# Mutational analysis of a nanobody designed against a bacterial nucleotidyltransferase domain

The target was a bacterial protein containing a polymerase beta nucleotidyltransferase domain, and the sequence used may represent only one domain of it. The site addressed by the binder, a nanobody (VHH), spanned helices, strands and loops, with both hydrophobic and charged side chains.

Target sequence: MTCKLSINEKNMIKKRIKDILSSEEEVQKIVVFGSFLESDMPNDIDIAVFQNSSNDYLPLSMKYRRLLRGLLPTIPYDIVPIHFYAKGSFLEHIKTGDIIFER

Starting nanobody: QLQLQESGPGLVKPSETLSLTCTVSGGSISGDGIIWGWIRQPPGKGLEWIGHIFRSRRPNYNPSLENRVTISVDTSKNQFSLKLSSVTAADTAVYYCARLDLGRPSRGDDEYRGQGTLVTVSS

Here is the predicted structure of the unmutated complex.
């Protein structure tokens, strides 16, 4: 489900994501990627959270979703916890996204 | 043991649609924390990311290809697919389907790729 977002609305969304998630100590870098960057009608908000904890994907994903619950627009969003030193061809695309936080 | 196998025609005529299927065995395509996607390598060039899909949601595509590319998932067949429309000779490449597990590093943050399939665009 998409809706039109102004540049100002996008910046407010990015700031909110940054403020909430950067307070978690394991979070090292937050990147917004995908259609949110290039479209005024993005399909969803894709959020990569690079972190250095020993926790598995699902607990981290659930924690970050709970922290953002009810605080973002109603468009879909996806939170992708990623180990900070992870490697792979798909990660190059994500790493060139909009870095909204980096410790 | 997880395996990814590309299948589809090796020869496609210009202006037609390239269509490939990736069959996943030894693991489920429906798992959380998994990125599935397509990569290609034109002759004598580096790897080029085509697009990926996460949790069967809307795909993310390379902006240079987004007007021509569709990636889809068939969970009942444990497969995902690539369609690239309006092909030209520039689309000749070895095409790989790929998987990246975002779980713990010891469980394979590394990218797994199939063996690749050459698709030649030629009349």

All structures and binding effects described here were computed, and none was measured. Residues were numbered sequentially along each chain, without an antibody numbering scheme. Each step mutated the best nanobody so far, termed the parent, and was compared with it.

## 1. Leu100Arg

Leu100, in CDR3, rested against target Phe90 and Leu91. Its replacement by arginine was predicted to destabilize the complex and was not kept. The variant had no reliable binding pose, plausibly because a charge is costly to bury against hydrophobic side chains.

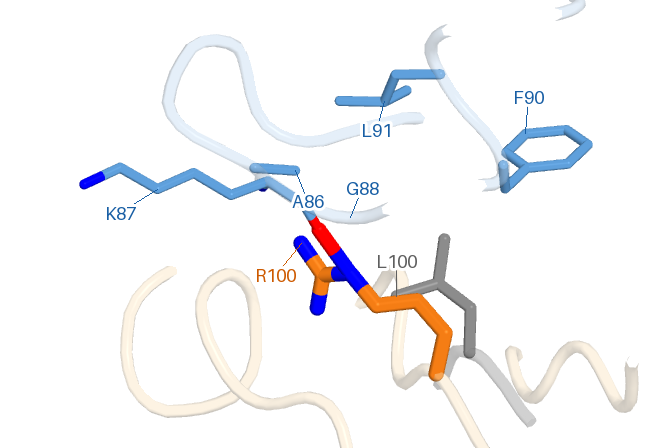
Leu100Arg beside target Phe90 and Leu91, with the old side chain in gray, the new one in orange and target residues in blue. In every panel, a dashed line is a polar contact in that particular model; the text follows the consensus of the predictions, so the two can differ.

## 2. Asn60Thr + Gly103Phe

Asn60 in CDR2 grazed target Phe33, Asp46 and His93, while Gly103 in CDR3 just reached target Tyr57. The pair came out behind in the prediction and was dropped. The variant could not be placed confidently on the target, and neither mutation could be blamed individually.

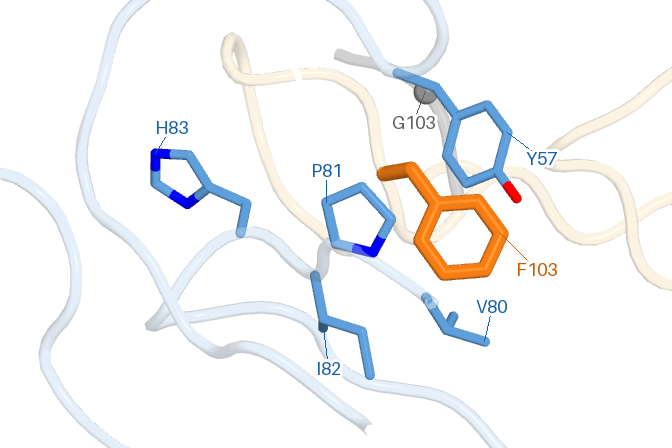
Gly103Phe with target Tyr57 and Val80 through His83.

## 3. Arg58Ser + Asn60Phe

Both positions lay in CDR2, where Arg58 leaned on target Asn43 and Asn60 lightly touched target Phe33, Asp46 and His93. The combination was disfavored by the calculation, so the parent stood. No dependable pose emerged. Losing a positive charge near acidic target residues may have mattered, but that effect was not isolated.

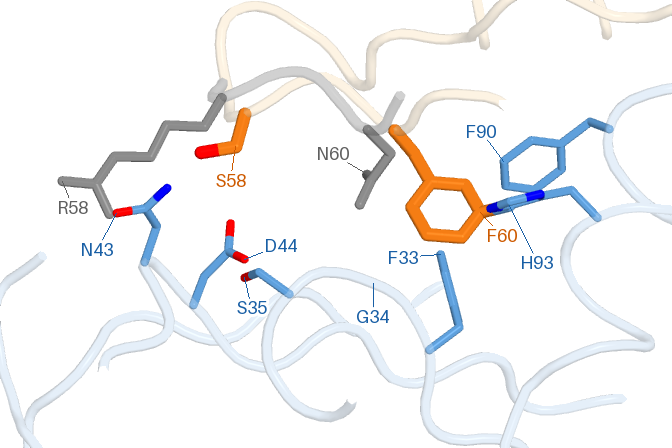
Arg58Ser + Asn60Phe near target Phe33, Asn43, Asp44 and His93.

## 4. Ile34Tyr + Asn60Tyr

Ile34 in CDR1 had no persistent partner, and Asn60 sat at the edge of contact with target Phe33, Asp46 and His93. The double tyrosine variant was expected to be a weaker binder and was set aside. Its placement was uncertain, leaving open whether one ring or both were responsible.

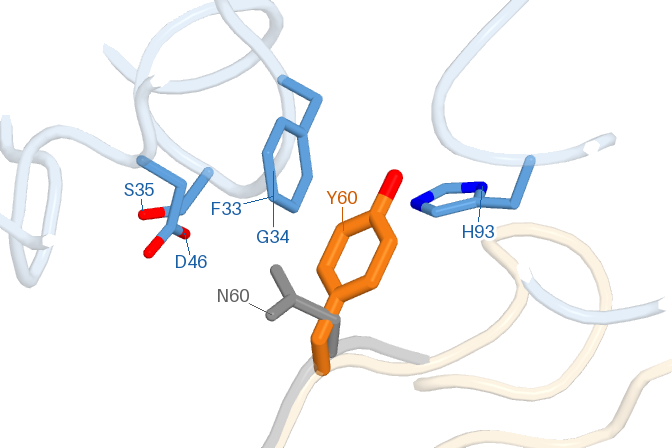
Asn60Tyr, overlaid on the parent's pose, near target Phe33, Asp46 and His93.

## 5. Gly103Ser

Gly103 in CDR3 made only glancing contact with target Tyr57. Serine was predicted to stabilize the complex greatly, and this variant became the parent.

The backbone of Ser103 formed a hydrogen bond with that of target Tyr57. Elsewhere in the loop, Ser106 settled against target Ala86, while Leu102 lost its packing against target Tyr57. Because the new bond did not involve the hydroxyl group, serine probably acted by restricting a flexible loop to a shape suited to backbone pairing.

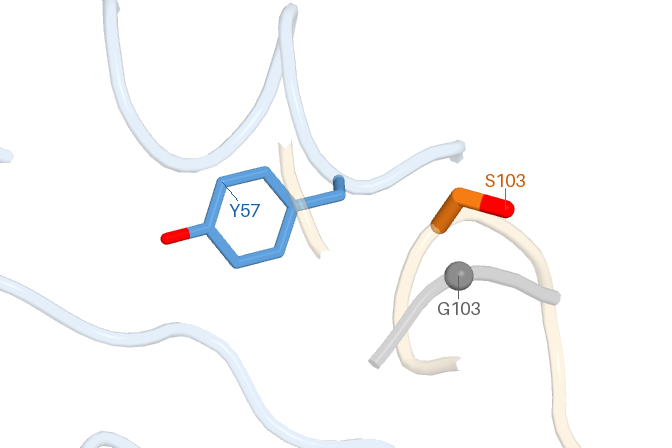
Gly103Ser beside target Tyr57.

## 6. Gly37Ser + Glu111Asp

Gly37 in CDR1 brushed target Phe90. Glu111 in CDR3 lay against target Gly88 and Ser89, hydrogen bonding to the latter's backbone and side chain. Together the mutations were predicted to be very harmful, and they were discarded. No trustworthy pose was found. The shorter aspartate may have failed to reach target Ser89, or the added serine may have crowded target Phe90.

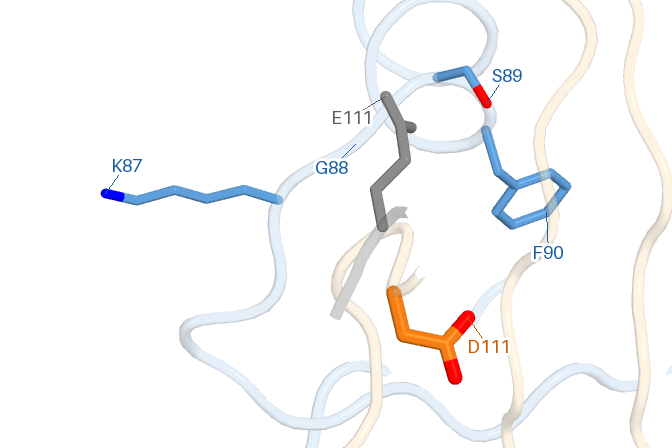
Glu111Asp beside target Lys87 through Phe90.

## 7. Gly33Met + Gly108Asp

Gly33 in CDR1 skimmed target Tyr57, as Gly108 in CDR3 did target Lys87. This variant came out far behind in the prediction and was not retained. It lacked a well-defined pose. Either glycine might have provided clearance or a backbone conformation that a larger residue could not preserve.

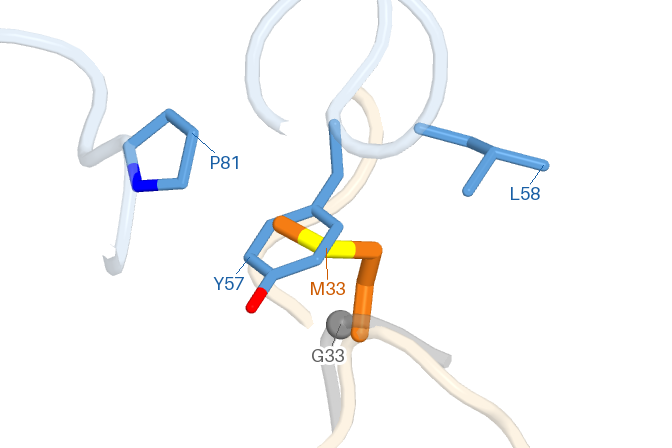
Gly33Met, overlaid on the parent's pose, near target Tyr57, Leu58 and Pro81.

## 8. Glu111Ser

This step changed only Glu111, the CDR3 partner of target Gly88 and Ser89. Serine was strongly disfavored by the calculation, and glutamate stayed. The new contacts could not be established, but a short, neutral side chain probably could not reproduce the carboxylate's hydrogen bonds.

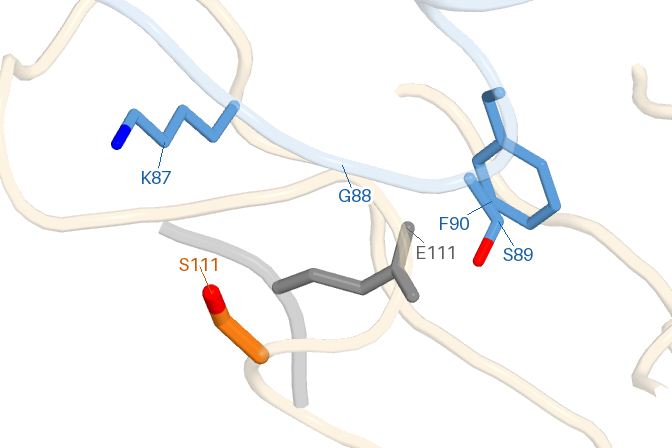
Glu111Ser, overlaid on the parent's pose, beside target Gly88 and Ser89.

## 9. Glu111Phe

The same glutamate, hydrogen bonded to target Ser89, was exchanged for phenylalanine. The result was expected to be a much weaker binder, leaving the parent in place. Again no reliable pose emerged. Phenylalanine offers bulk without a polar tip, so the substitutions at this position together suggested a need for both reach and hydrogen bond acceptors.

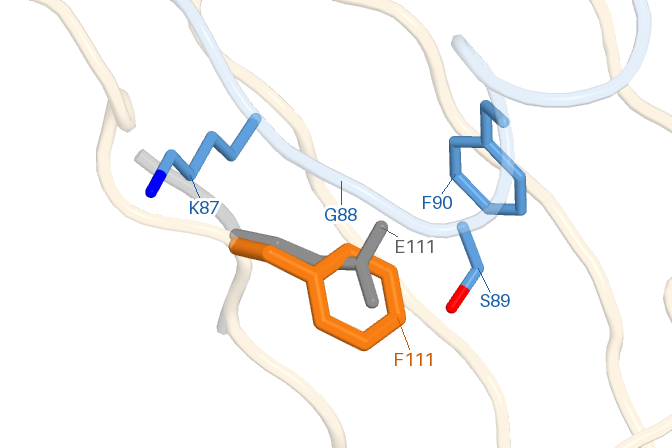
Glu111Phe, overlaid on the parent's pose, beside target Lys87 through Phe90.

## 10. Ser103Tyr

Ser103 in CDR3 paired through its backbone with target Tyr57. Tyrosine was predicted to destabilize the complex severely and was rejected. The binding geometry was unresolved, but the ring may have been too large for this close approach, a reading also compatible with the phenylalanine variant of step 2.

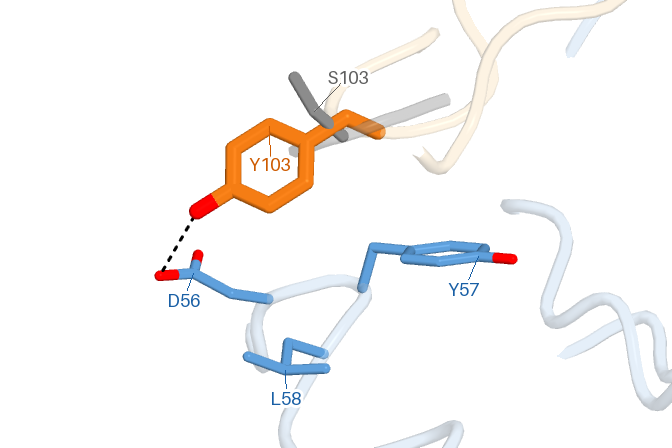
Ser103Tyr with target Asp56, Tyr57 and Leu58.

## 11. His52Tyr

His52 in CDR2 lay against target Phe90. The mutation to tyrosine was predicted to be helpful and was carried forward with Ser103.

Tyr52 kept that contact, extended to target His93 and Ile94, and hydrogen bonded to the histidine. Binder Arg58 gained a salt bridge with target Asp46, while binder Leu100 lost its packing against target Phe90. The longer aromatic side chain probably covered this helix better while bringing a hydroxyl group to a polar partner.

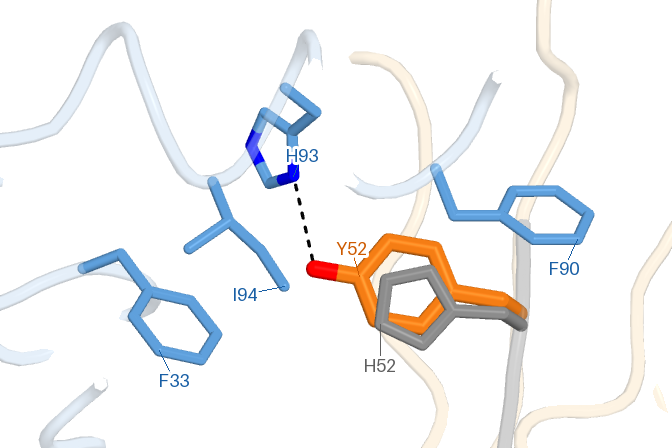
His52Tyr among target Phe33, Phe90, His93 and Ile94.

## 12. Arg107Ile

Arg107 in CDR3 made no consistent contact with the target. Isoleucine came out about level in the prediction, so the parent was kept. The new residue likewise found no partner, which probably explained the tolerance. The salt bridge from binder Arg58 to target Asp46 disappeared without evident cost.

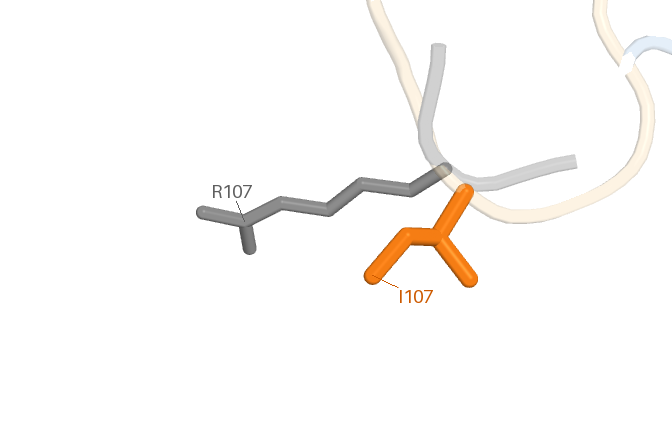
Arg107Ile, with no target residue close enough to be drawn.

## 13. Asp32Leu

Asp32 in CDR1 only just reached target Leu58. The mutation was predicted to be harmless but brought no advantage, and it was not adopted. Leu32 packed against target Leu58, binder Arg57 met target Asp78, and binder Arg58 traded its salt bridge with target Asp46 for contact with target Asn43. These gains and losses may have cancelled.

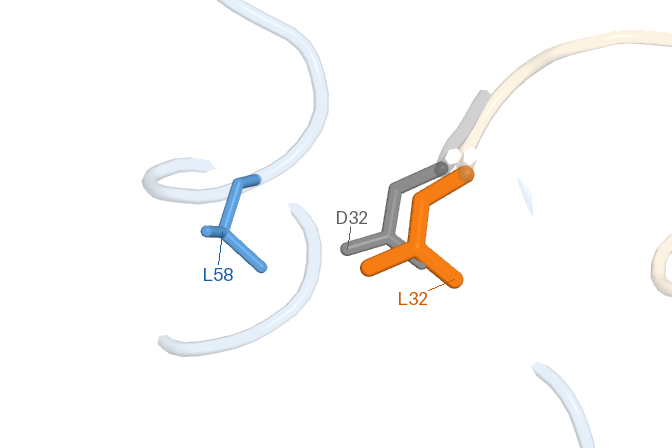
Asp32Leu beside target Leu58.

## 14. Gly33Arg

Gly33, in marginal contact with target Tyr57, was now mutated alone. Arginine was heavily disfavored by the calculation, and glycine remained.

Arg33 did pack against target Tyr57, but binder Ser103 lost its backbone hydrogen bond to that residue, and binder Arg58 lost its salt bridges with target Asp44 and Asp46. A long side chain here probably displaced the nanobody from more valuable contacts, as methionine may also have done in step 7.

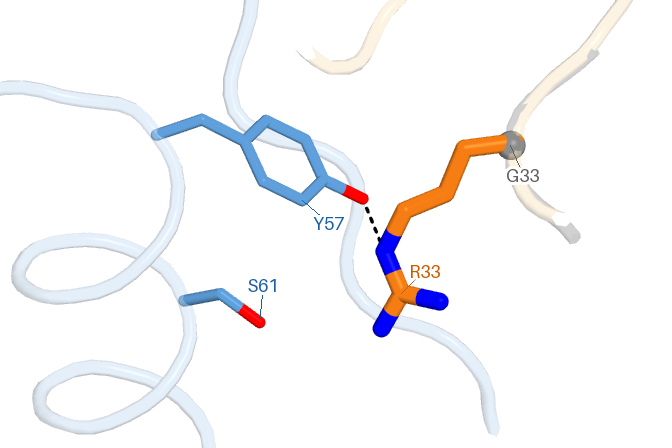
Gly33Arg near target Tyr57 and Ser61, with the parent overlaid on the variant's pose.

## 15. Arg55Leu

Arg55 in CDR2 sat close to the like charge of target Arg65. The leucine variant was expected to be neither a stronger nor a weaker binder and was not taken forward. Leu55 had no lasting contact, although binder Asp32 now met target Tyr57 and binder Arg57 met target Asp78. Any relief of repulsion was apparently small or offset.

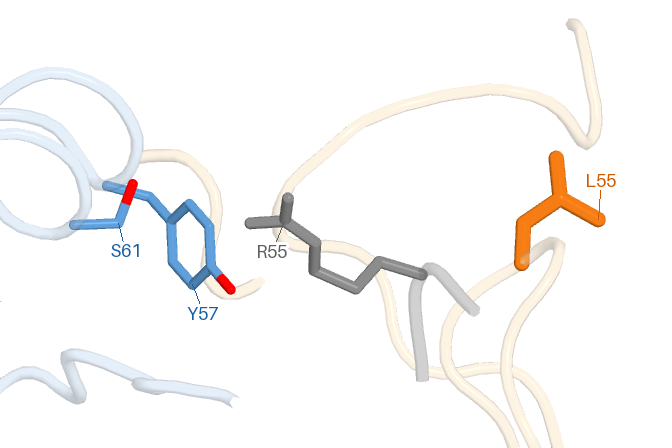
Arg55Leu with target Tyr57 and Ser61.

## 16. Arg58Lys + Asn60Tyr

In the parent's CDR2, Arg58 formed salt bridges with target Asp44, Asp46 and Asp78, while Asn60 grazed target Gly34 and Asp46. The pair came out ahead in the prediction, and both mutations were kept.

Lys58 packed against target Asp44 and preserved the bridges to it and Asp46, though not to Asp78. Tyr60 lay against target Phe33, Asp46 and His93 and hydrogen bonded to the aspartate. The ring plausibly filled a loosely occupied space while lysine maintained charge complementarity. Neither mutation could be credited alone, and since Tyr60 was also in the disfavored variant of step 4, the accompanying mutations probably mattered.

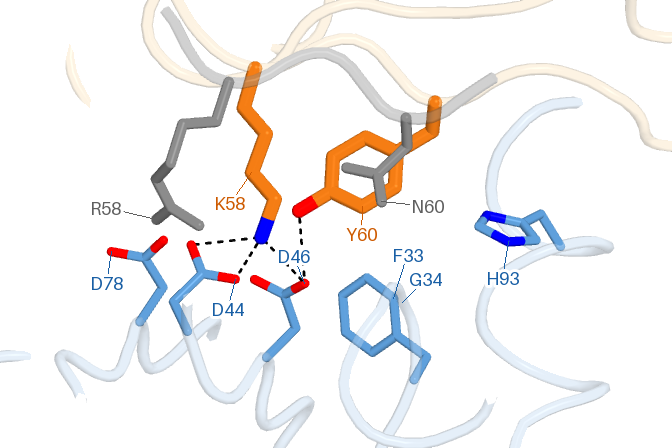
Arg58Lys + Asn60Tyr among target Phe33, Asp44, Asp46, Asp78 and His93.

## The resulting design and the target's preferences

The best design carried His52Tyr + Arg58Lys + Asn60Tyr + Gly103Ser. It was expected to be a much stronger binder than the starting nanobody, although its interface was modelled with only moderate confidence.

Final sequence: QLQLQESGPGLVKPSETLSLTCTVSGGSISGDGIIWGWIRQPPGKGLEWIGYIFRSRKPYYNPSLENRVTISVDTSKNQFSLKLSSVTAADTAVYYCARLDLSRPSRGDDEYRGQGTLVTVSS

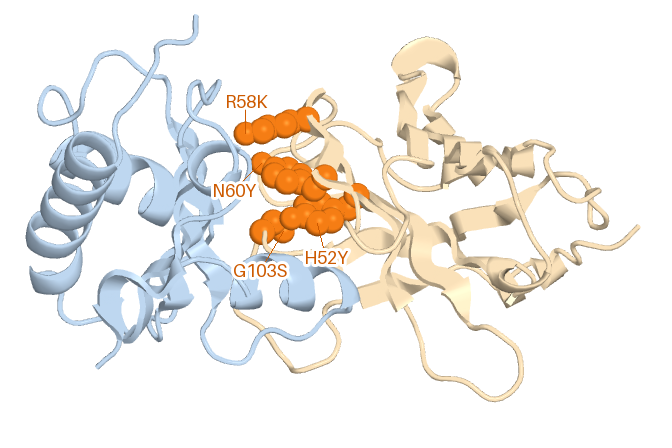
The final complex, with the target in pale blue, the nanobody in pale orange and side chains differing from the start as orange spheres.

The predictions favored a hydrophobic and aromatic surface around target Phe90, Leu91 and His93, supplied by binder Ile35, Ile39, Trp49, Ala98, Leu100 and the hydrogen-bonding Tyr52. Opposite target Asp44 and Asp46, they favored a positive residue at binder position 58 together with tyrosine at 60. In CDR3, they favored the small Ser103, backbone-paired with target Tyr57, and the long carboxylate of Glu111 at target Ser89.

Binder positions 32, 55 and 107 tolerated the aliphatic replacements tried, without predicted gain. The calculations argued against arginine at binder position 100, bulky residues at 33 or 103, and replacing the glutamate at 111.